Antibody variants against a MaoC-like domain-containing protein

Target, a MaoC-like domain-containing protein from Bacteroidota: MFKVGDQFKQEFSYTQEEVDMYAKVSGDTNPLHIDEEAGKNSMFGRRIIHGFLGASIFTRIFGTLWYADGTVYMAQSMKWMRPMFTDQTYTGVITVKEIHVEKHRATYVCEVFDAAGELMITGEATLMNKKQYVWA

Starting antibody Fv (heavy chain H: and light chain L:, each numbered sequentially; target residues take no prefix): VH: EVQLVESGGGLVQPGGSLRLSCAASGFTFESYHMNWVRQAPGKGLEWVSWIFASGGREYYADSVKGRFTISRDNAKNSLSLQMNSLRDEDTAVYYCARLRFRAVTWFLNVWGQGTTVTVSS VL: DIQMTQSPSSVSASVGDRVTITCRASQGINKDLAWYQQKPGKAPKFLIYAASSLNSGVPSRFSGSGSGTDFTLTISSLQPEDFATYYCLQSYPIPLTFGGGTKVEIK

Computed backbone of the complex, before any changes:
């Protein structure tokens, strides 16, 4: 199943209601994300979603959609290239970069694109799985 | 206008080295993954290497692993291919190509005109 | 690695003819297939992504179809400028792989 260069791709979007729920759960209530007038008066011209909410697609993929039993999420780096907005379709893309069988770890390139193909988020993850990362 | 211009091709002896360059313009270079593709005389297209937008994350065709190194300088909008231990079968036109993601697929949407590498005694 | 088998290797056709080119993947690649046109001495030109989506500026006589393992490129009414070699490219897993090419010759 698992080889360097394998990919998982997932389309997603968030509504403003979901952004508001994330603000409540995370405690990040910056008006830029939730207050329509603050968003309108910002350099973005509308509210933007939280950077970590946009990046949470990686946890959905690793923890649910492309999950193997026993997976441990060890590390994640991220760079946010562009603001993301509600009610727009984005695609999360995860690509296997390296598999370290003796350490039972794999590294992944993690990216988010908008519908036009512009890069929104780029980063890298390290996962461990003693059952899955056992041969190359 | 989106443009890719390759340079650095030439005649080299087997076992020698060359460094290819690709100058990019007309787009936000750091936002795009870049590829090298080659075409031997009279033959089809062969994918050579892929480098991710942020650099330092690269893939290679088995035929060039350990001999070729792809790199990029996002501040200079340039892509490079360092080719070591060259062999006769590396003779080809080398194309720089921009990778695009759209409709949940990857594709090479912009190509340079290529630079010719000839490996011969 | 995924092998792309492209056929025919060449075809001779007249202006106005319909030309069909096929690519077959050794494993399912969903719709991760692109088509390119290459004229002698020139770089490849991007035609189609996602099996069937035409790039901007590509004439409507070009169309693509397929999913999974079997894909086609169709030129509905061949024009003199369509003399070229056509390549498919799969981009589902890395390494990327091209088909062997189909040379379209005008009679």
């Amino acid at each position: 199943m698992f080889k360097v260069g394998d990919q998982f791709k997932q389309e997603f979007s968030y509504t403003q209601e979901e952004v508001d729920m994330y603000a409540k759960v995370s405690g990040d209530t910056n008006p830029l994300h939730i207050d329509e007038e603050a968003g309108k008066n910002s350099m973005f011209g509308r509210r933007i979603i939280h950077g970590f909410l946009g990046a949470s697609i990686f946890t959905r993929i690793f923890g649910t959609l492309w999950y193997a039993d026993g997976t441990v999420y060890m590390a994640q780096s991220m760079k946010w290239m562009r603001p993301m907005f509600t009610d727009q379709t984005y695609t999360g893309v995860i690509t296997v970069k390296e598999i370290h069988v003796e350490k039972h770890r794999a590294t992944y390139v993690c990216e988010v694109f908008d519908a036009a193909g512009e890069l929104m988020i780029t980063g890298e993850a390290t996962l461990m799985n003693k059952k899955q990362y056992v041969w190359a | 206008e989106v443009q890719l211009v390759e340079s650095g091709g030439g005649l080299v002896q087997p076992g020698g080295s060359l460094r290819l360059s690709c100058a990019a313009s007309g787009f936000t270079f750091e936002s795009y993954h870049m590829n090298w593709v080659r075409q031997a005389p009279g033959k089809g297209l062969e994918w050579v290497s892929w480098i991710f937008a942020s650099g330092g994350r690269e893939y290679y065709a088995d035929s060039v692993k350990g001999r070729f190194t792809i790199s990029r300088d996002n501040a200079k909008n340039s892509l490079s291919l360092q080719m070591n231990s060259l062999r006769d079968e590396d003779t080809a036109v080398y194309y720089c190509a921009r990778l695009r993601f759209r409709a949940v697929t990857w594709f090479l949407n912009v190509w340079g005109q290529g630079t010719t590498v000839t490996v011969s005694s | 690695d995924i092998q792309m088998t492209q056929s025919p290797s060449s075809v001779s056709a007249s202006v106005g003819d319909r030309v069909t080119i096929t690519c077959r993947a050794s494993q399912g690649i969903n719709k991760d297939l692109a088509w390119y046109q290459q004229k002698p001495g020139k770089a490849p030109k991007f035609l189609i992504y996602a099996a069937s989506s035409l790039n901007s500026g590509v004439p409507s006589r070009f169309s693509g179809s397929g999913s999974g393992t079997d894909f086609t490129l169709t030129i509905s009414s061949l024009q003199p400028e369509d003399f070229a070699t056509y390549y498919c490219l799969q981009s589902y897993p890395i390494p990327l792989t091209f088909g062997g090419g189909t040379k379209v010759e005008i009679k």

All structures and outcomes here are computed predictions, not laboratory measurements.

1. Q: What do H:S31W in CDR-H1 and H:R102F in CDR-H3 do to the starting design? A: They are predicted to weaken binding, so the start remains the running best. H:S31 only grazes M81 and L119, as H:R102 does A115 and A116. Aromatic bulk may fit these margins poorly, but the variant cannot be placed reliably, and neither mutation can be singled out.

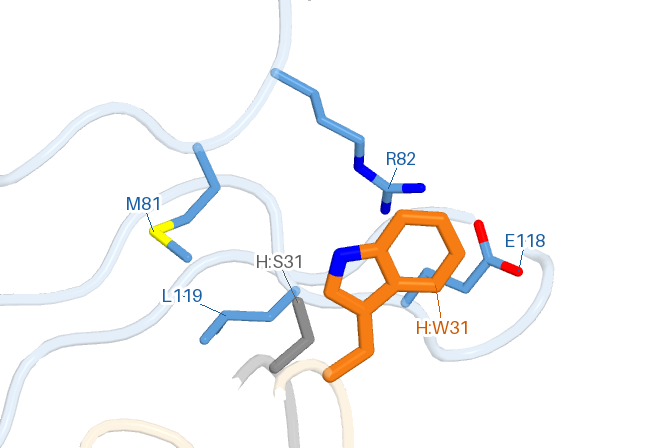
H:S31W near M81, R82, E118 and L119, with the old side chain gray, the new one orange and target residues blue. In every panel, a dashed line is a polar contact in that particular model; the text goes by what most predictions agree on, which may be fewer bonds.

2. Q: How does H:Y59N in CDR-H2 fare alongside L:D32S in CDR-L1 and L:Y92F in CDR-L3? A: The trio is predicted to impair binding and is dropped. H:Y59 lies against V4, T95 and K97 and hydrogen-bonds to the V96 backbone, L:D32 forms a salt bridge with K9, and L:Y92 brushes Q7. The new arrangement is uncertain, though losing both a ring and a charge pair is plausibly costly.

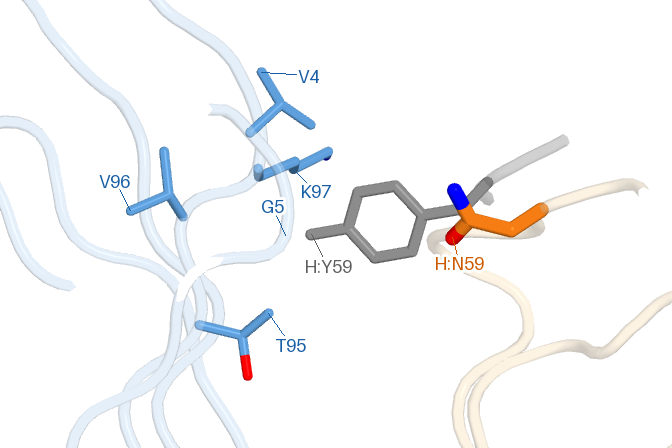
H:Y59N near V4, G5, T95, V96 and K97.

3. Q: What follows from adding a side chain in CDR-H2 with H:G55V? A: This mutation is predicted to strengthen binding and gives a new running best. Neither glycine nor valine contacts the target steadily, but nearby H:R57 gains packing and a salt bridge with E124. The effect seems indirect, perhaps because valine restricts a loop that glycine leaves flexible.

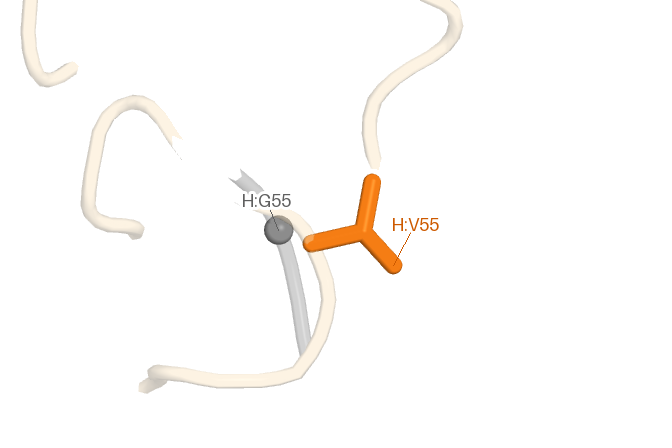
H:G55V, with no target residue close enough to draw.

4. Q: What about an acid in CDR-H1, H:H33D? A: It is predicted to weaken binding sharply and is discarded. H:H33 hydrogen-bonds to E111, whereas the aspartate variant has no dependable placement. A likely reason is that aspartate cannot ordinarily donate that bond and brings a negative charge toward another.

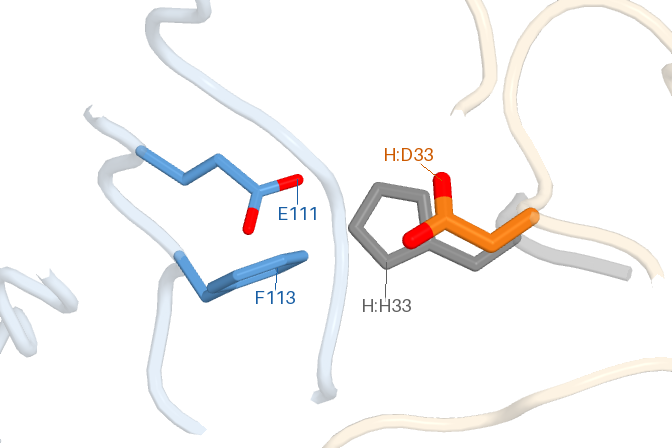
H:H33D near E111 and F113.

5. Q: How does CDR-H2 respond to H:Y59P? A: Predicted binding is about unchanged, and the running best keeps tyrosine. Proline just reaches V4, giving up tyrosine's packing with V4 and K97 and its bond to the V96 backbone. Shifts among the neighbours may compensate: H:F52 trades E111 for K97, H:R57 packs against E98 instead of K97 and V109, and H:S54 gains a hydrogen bond to E124.

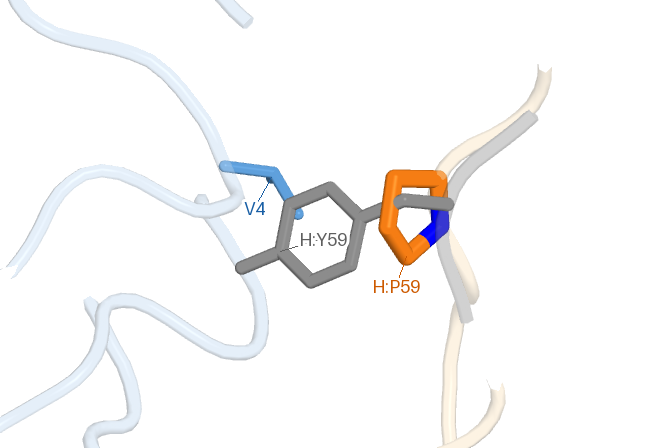
H:Y59P near V4, with the old binder laid onto the new pose.

6. Q: What comes of pairing H:S54V in CDR-H2 with H:R100F in CDR-H3? A: The pair is predicted to improve binding and is carried forward. Serine only skims T122, while valine rests against both T122 and M81. Phenylalanine loses arginine's hydrogen bond to the A116 backbone and lightly meets A116 and G117. Elsewhere, H:V55 settles against V109 and G123, H:R57 leaves E124 and bonds to the K97 backbone, and H:Y59 loses K97. Added nonpolar packing may outweigh the losses, but the two mutations are not separated.

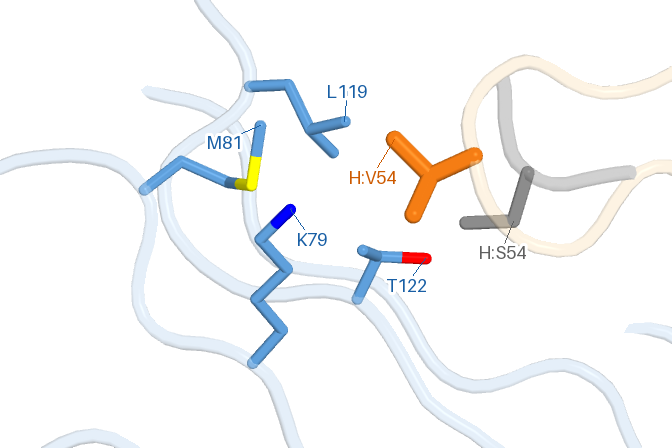
H:S54V near K79, M81, L119 and T122.

7. Q: What if CDR-H2 takes both H:F52I and H:V54Y? A: Binding is predicted to weaken greatly, so neither stays. H:F52 spans T95, V109 and E111 on the target's strands, and H:V54 fits against M81 and T122. No trustworthy pose emerges; isoleucine may cover the strands less well than a flat ring, or tyrosine may crowd valine's space.

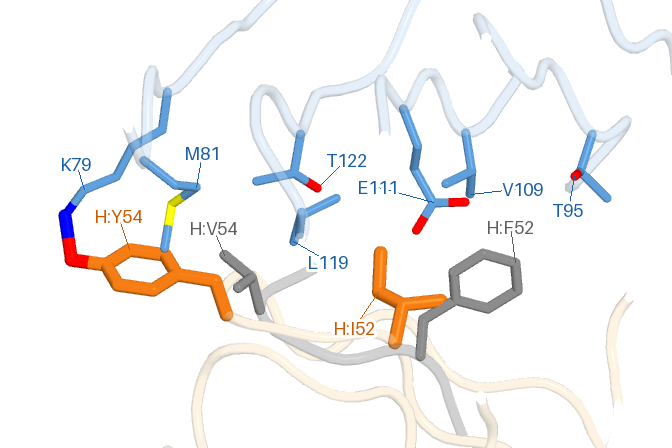
H:V54Y and H:F52I near K79, M81, T95, V109, E111, L119 and T122.

8. Q: What is the effect of H:Y59Q? A: It is predicted to impair binding severely and is set aside. Tyrosine here packs against V4 and bonds to the V96 backbone, while glutamine's contacts cannot be assigned. Since proline is tolerated in an earlier background, a nonpolar ring beside V4 may matter more than hydrogen bonding.

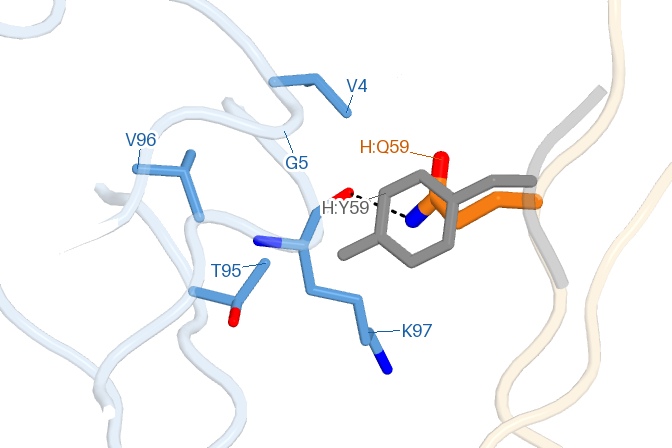
H:Y59Q near V4, G5, T95, V96 and K97.

9. Q: What happens when H:V104G removes a side chain from CDR-H3? A: Binding is predicted to stay roughly level, and valine is retained. Packing against K9 and E11 disappears, but the hydrogen bond from this residue's backbone to K9 survives. The side chain therefore seems to contribute little.

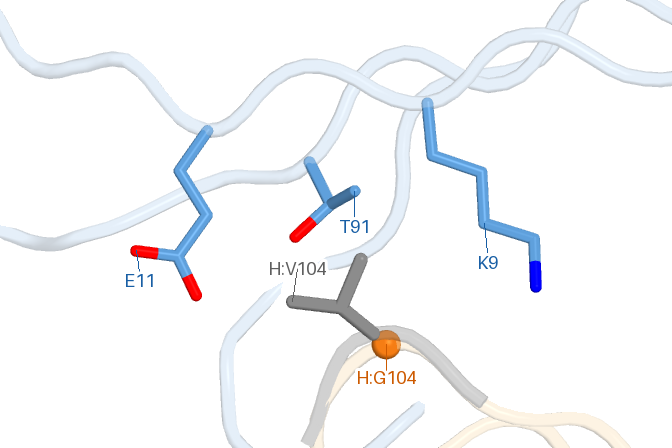
H:V104G near K9, E11 and T91.

10. Q: How do H:S31T and L:D32M, in each chain's first CDR, fare together? A: They are predicted to weaken binding, and the running best stands. Threonine adds a faint touch on M81 to that on L119. Methionine lies against K9 but cannot replace aspartate's salt bridge, and the H:V104 backbone also loses its bond to K9. Leaving this lysine without polar partners is a plausible cause, though the trial does not isolate it.

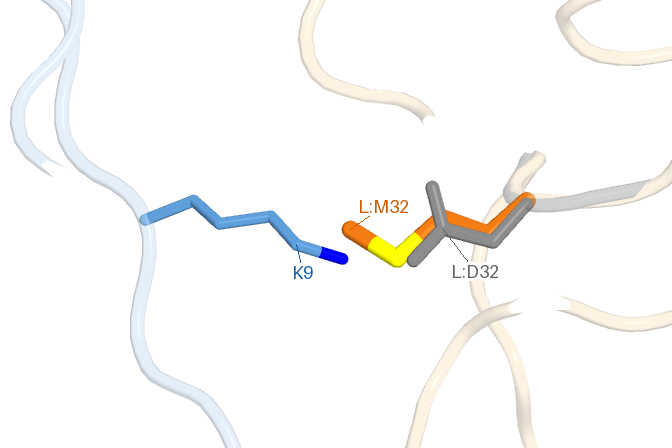
L:D32M beside K9.

11. Q: And H:S31T combined with H:F100R in CDR-H3? A: This combination is predicted to strengthen binding and becomes the running best. Threonine again only brushes M81 and L119. Arginine replaces phenylalanine's glancing contacts with a hydrogen bond to the A116 backbone. A donor probably suits this target loop, although threonine may contribute too.

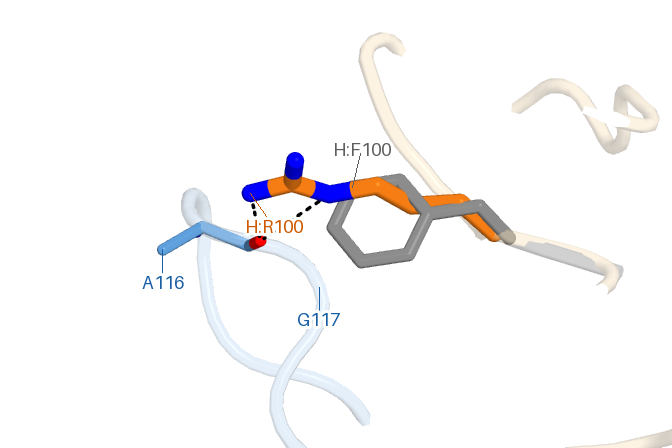
H:F100R near A116 and G117.

12. Q: What does H:R100P do at the same CDR-H3 position? A: Proline is predicted to impair binding markedly, so arginine stays. The variant's pose is unresolved. Proline cannot donate arginine's bond to A116, but neither can phenylalanine, which an earlier running best carries, so proline's constrained backbone may also distort the loop.

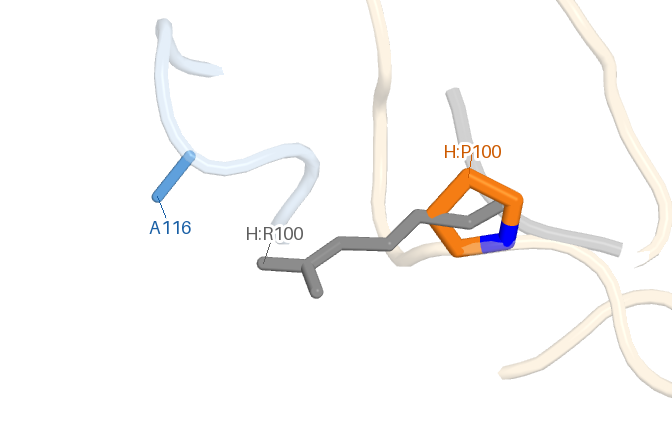
H:R100P near A116, with the variant laid onto the earlier design's pose.

13. Q: How does L:P93T in CDR-L3 compare with the running best? A: It is predicted to improve binding and is kept. Proline hardly engages K3, G5 and D6, whereas threonine hydrogen-bonds to K3, D6 and the G5 backbone. The L:I94 backbone also gains a bond to K3. A small residue that both donates and accepts hydrogen bonds appears well matched to this polar stretch.

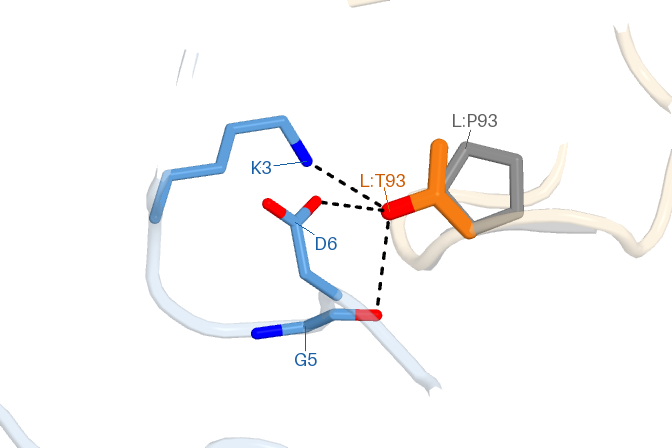
L:P93T near K3, G5 and D6.

14. Q: What results from H:H33Q in CDR-H1 with H:R57T and H:Y59F in CDR-H2? A: Together they are predicted to strengthen binding, and all three are adopted. Glutamine preserves histidine's hydrogen bond to E111. Threonine keeps arginine's packing against K97 and V109 but bonds to E124 instead of the K97 backbone. Phenylalanine loses the V96 bond, holds V4 and adds T95. Tyrosine's hydroxyl thus looks dispensable, but no single mutation can take the credit.

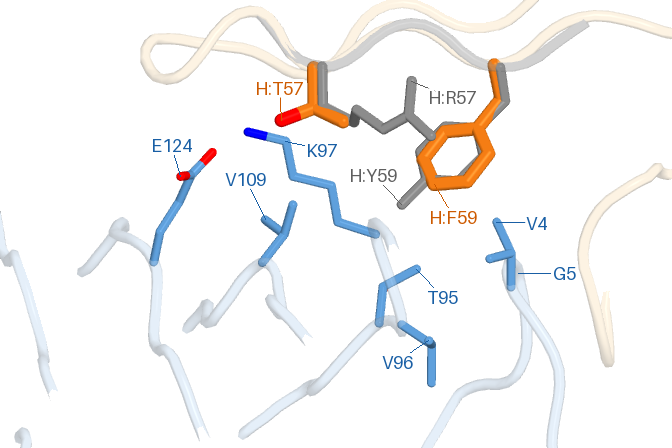
H:Y59F and H:R57T near V4, G5, T95, V96, K97, V109 and E124.

15. Q: Where do H:V54S in CDR-H2 and L:Y92D in CDR-L3 lead? A: The two are predicted to weaken binding and are not retained. Serine keeps valine's contact with T122 but loses M81, while aspartate, like tyrosine, merely grazes Q7. Lost nonpolar packing could explain this, though the added charge may also matter.

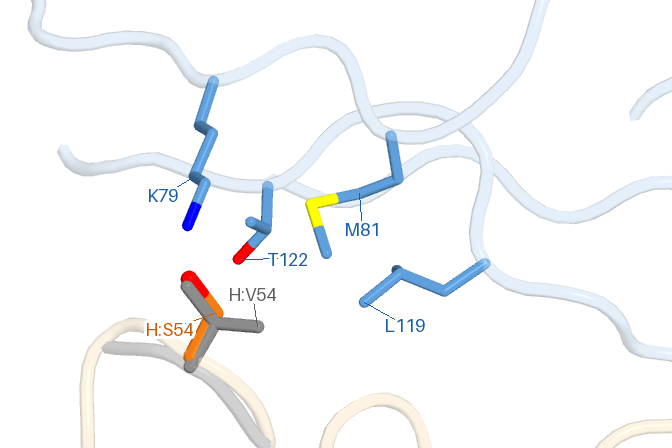
H:V54S near K79, M81, L119 and T122.

The overall best comes from trial 14 and is predicted to bind far better than the start, with a confidently modelled interface. It carries H:S31T, H:H33Q, H:S54V, H:G55V, H:R57T, H:Y59F and L:P93T.

Final sequence: VH: EVQLVESGGGLVQPGGSLRLSCAASGFTFETYQMNWVRQAPGKGLEWVSWIFAVVGTEFYADSVKGRFTISRDNAKNSLSLQMNSLRDEDTAVYYCARLRFRAVTWFLNVWGQGTTVTVSS VL: DIQMTQSPSSVSASVGDRVTITCRASQGINKDLAWYQQKPGKAPKFLIYAASSLNSGVPSRFSGSGSGTDFTLTISSLQPEDFATYYCLQSYTIPLTFGGGTKVEIK

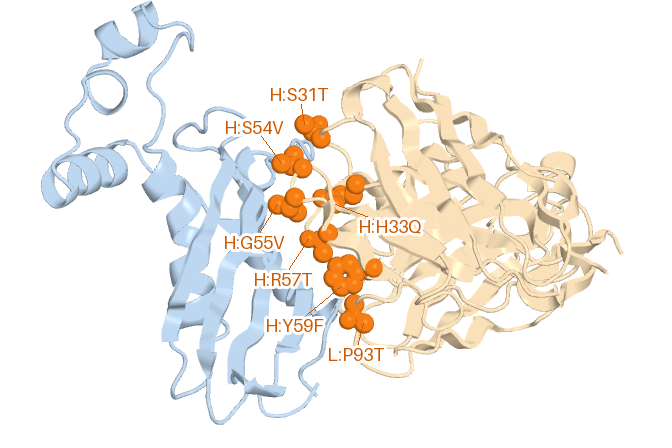
The final complex, with the target pale blue, the binder pale orange and side chains that differ from the start as orange spheres.

Against this target, the predictions favor a largely nonpolar CDR-H2: an aromatic H:F52 over T95, V109 and E111, compact H:V54 by M81, H:V55 rather than glycine, and a ring such as H:F59 beside V4. H:F101 and H:W106 both pack against F113, though neither is varied.

Around this packing, the predictions favor matched polar partners: a donor such as H:Q33 for E111, the hydroxyl of H:T57 for E124, H:R100 for the A116 backbone, acidic L:D32 for K9, and L:T93 for K3, G5 and D6. Several of these preferences rest on combined mutations. Single mutations argue most clearly against aspartate at H:33, glutamine at H:59 and proline at H:100.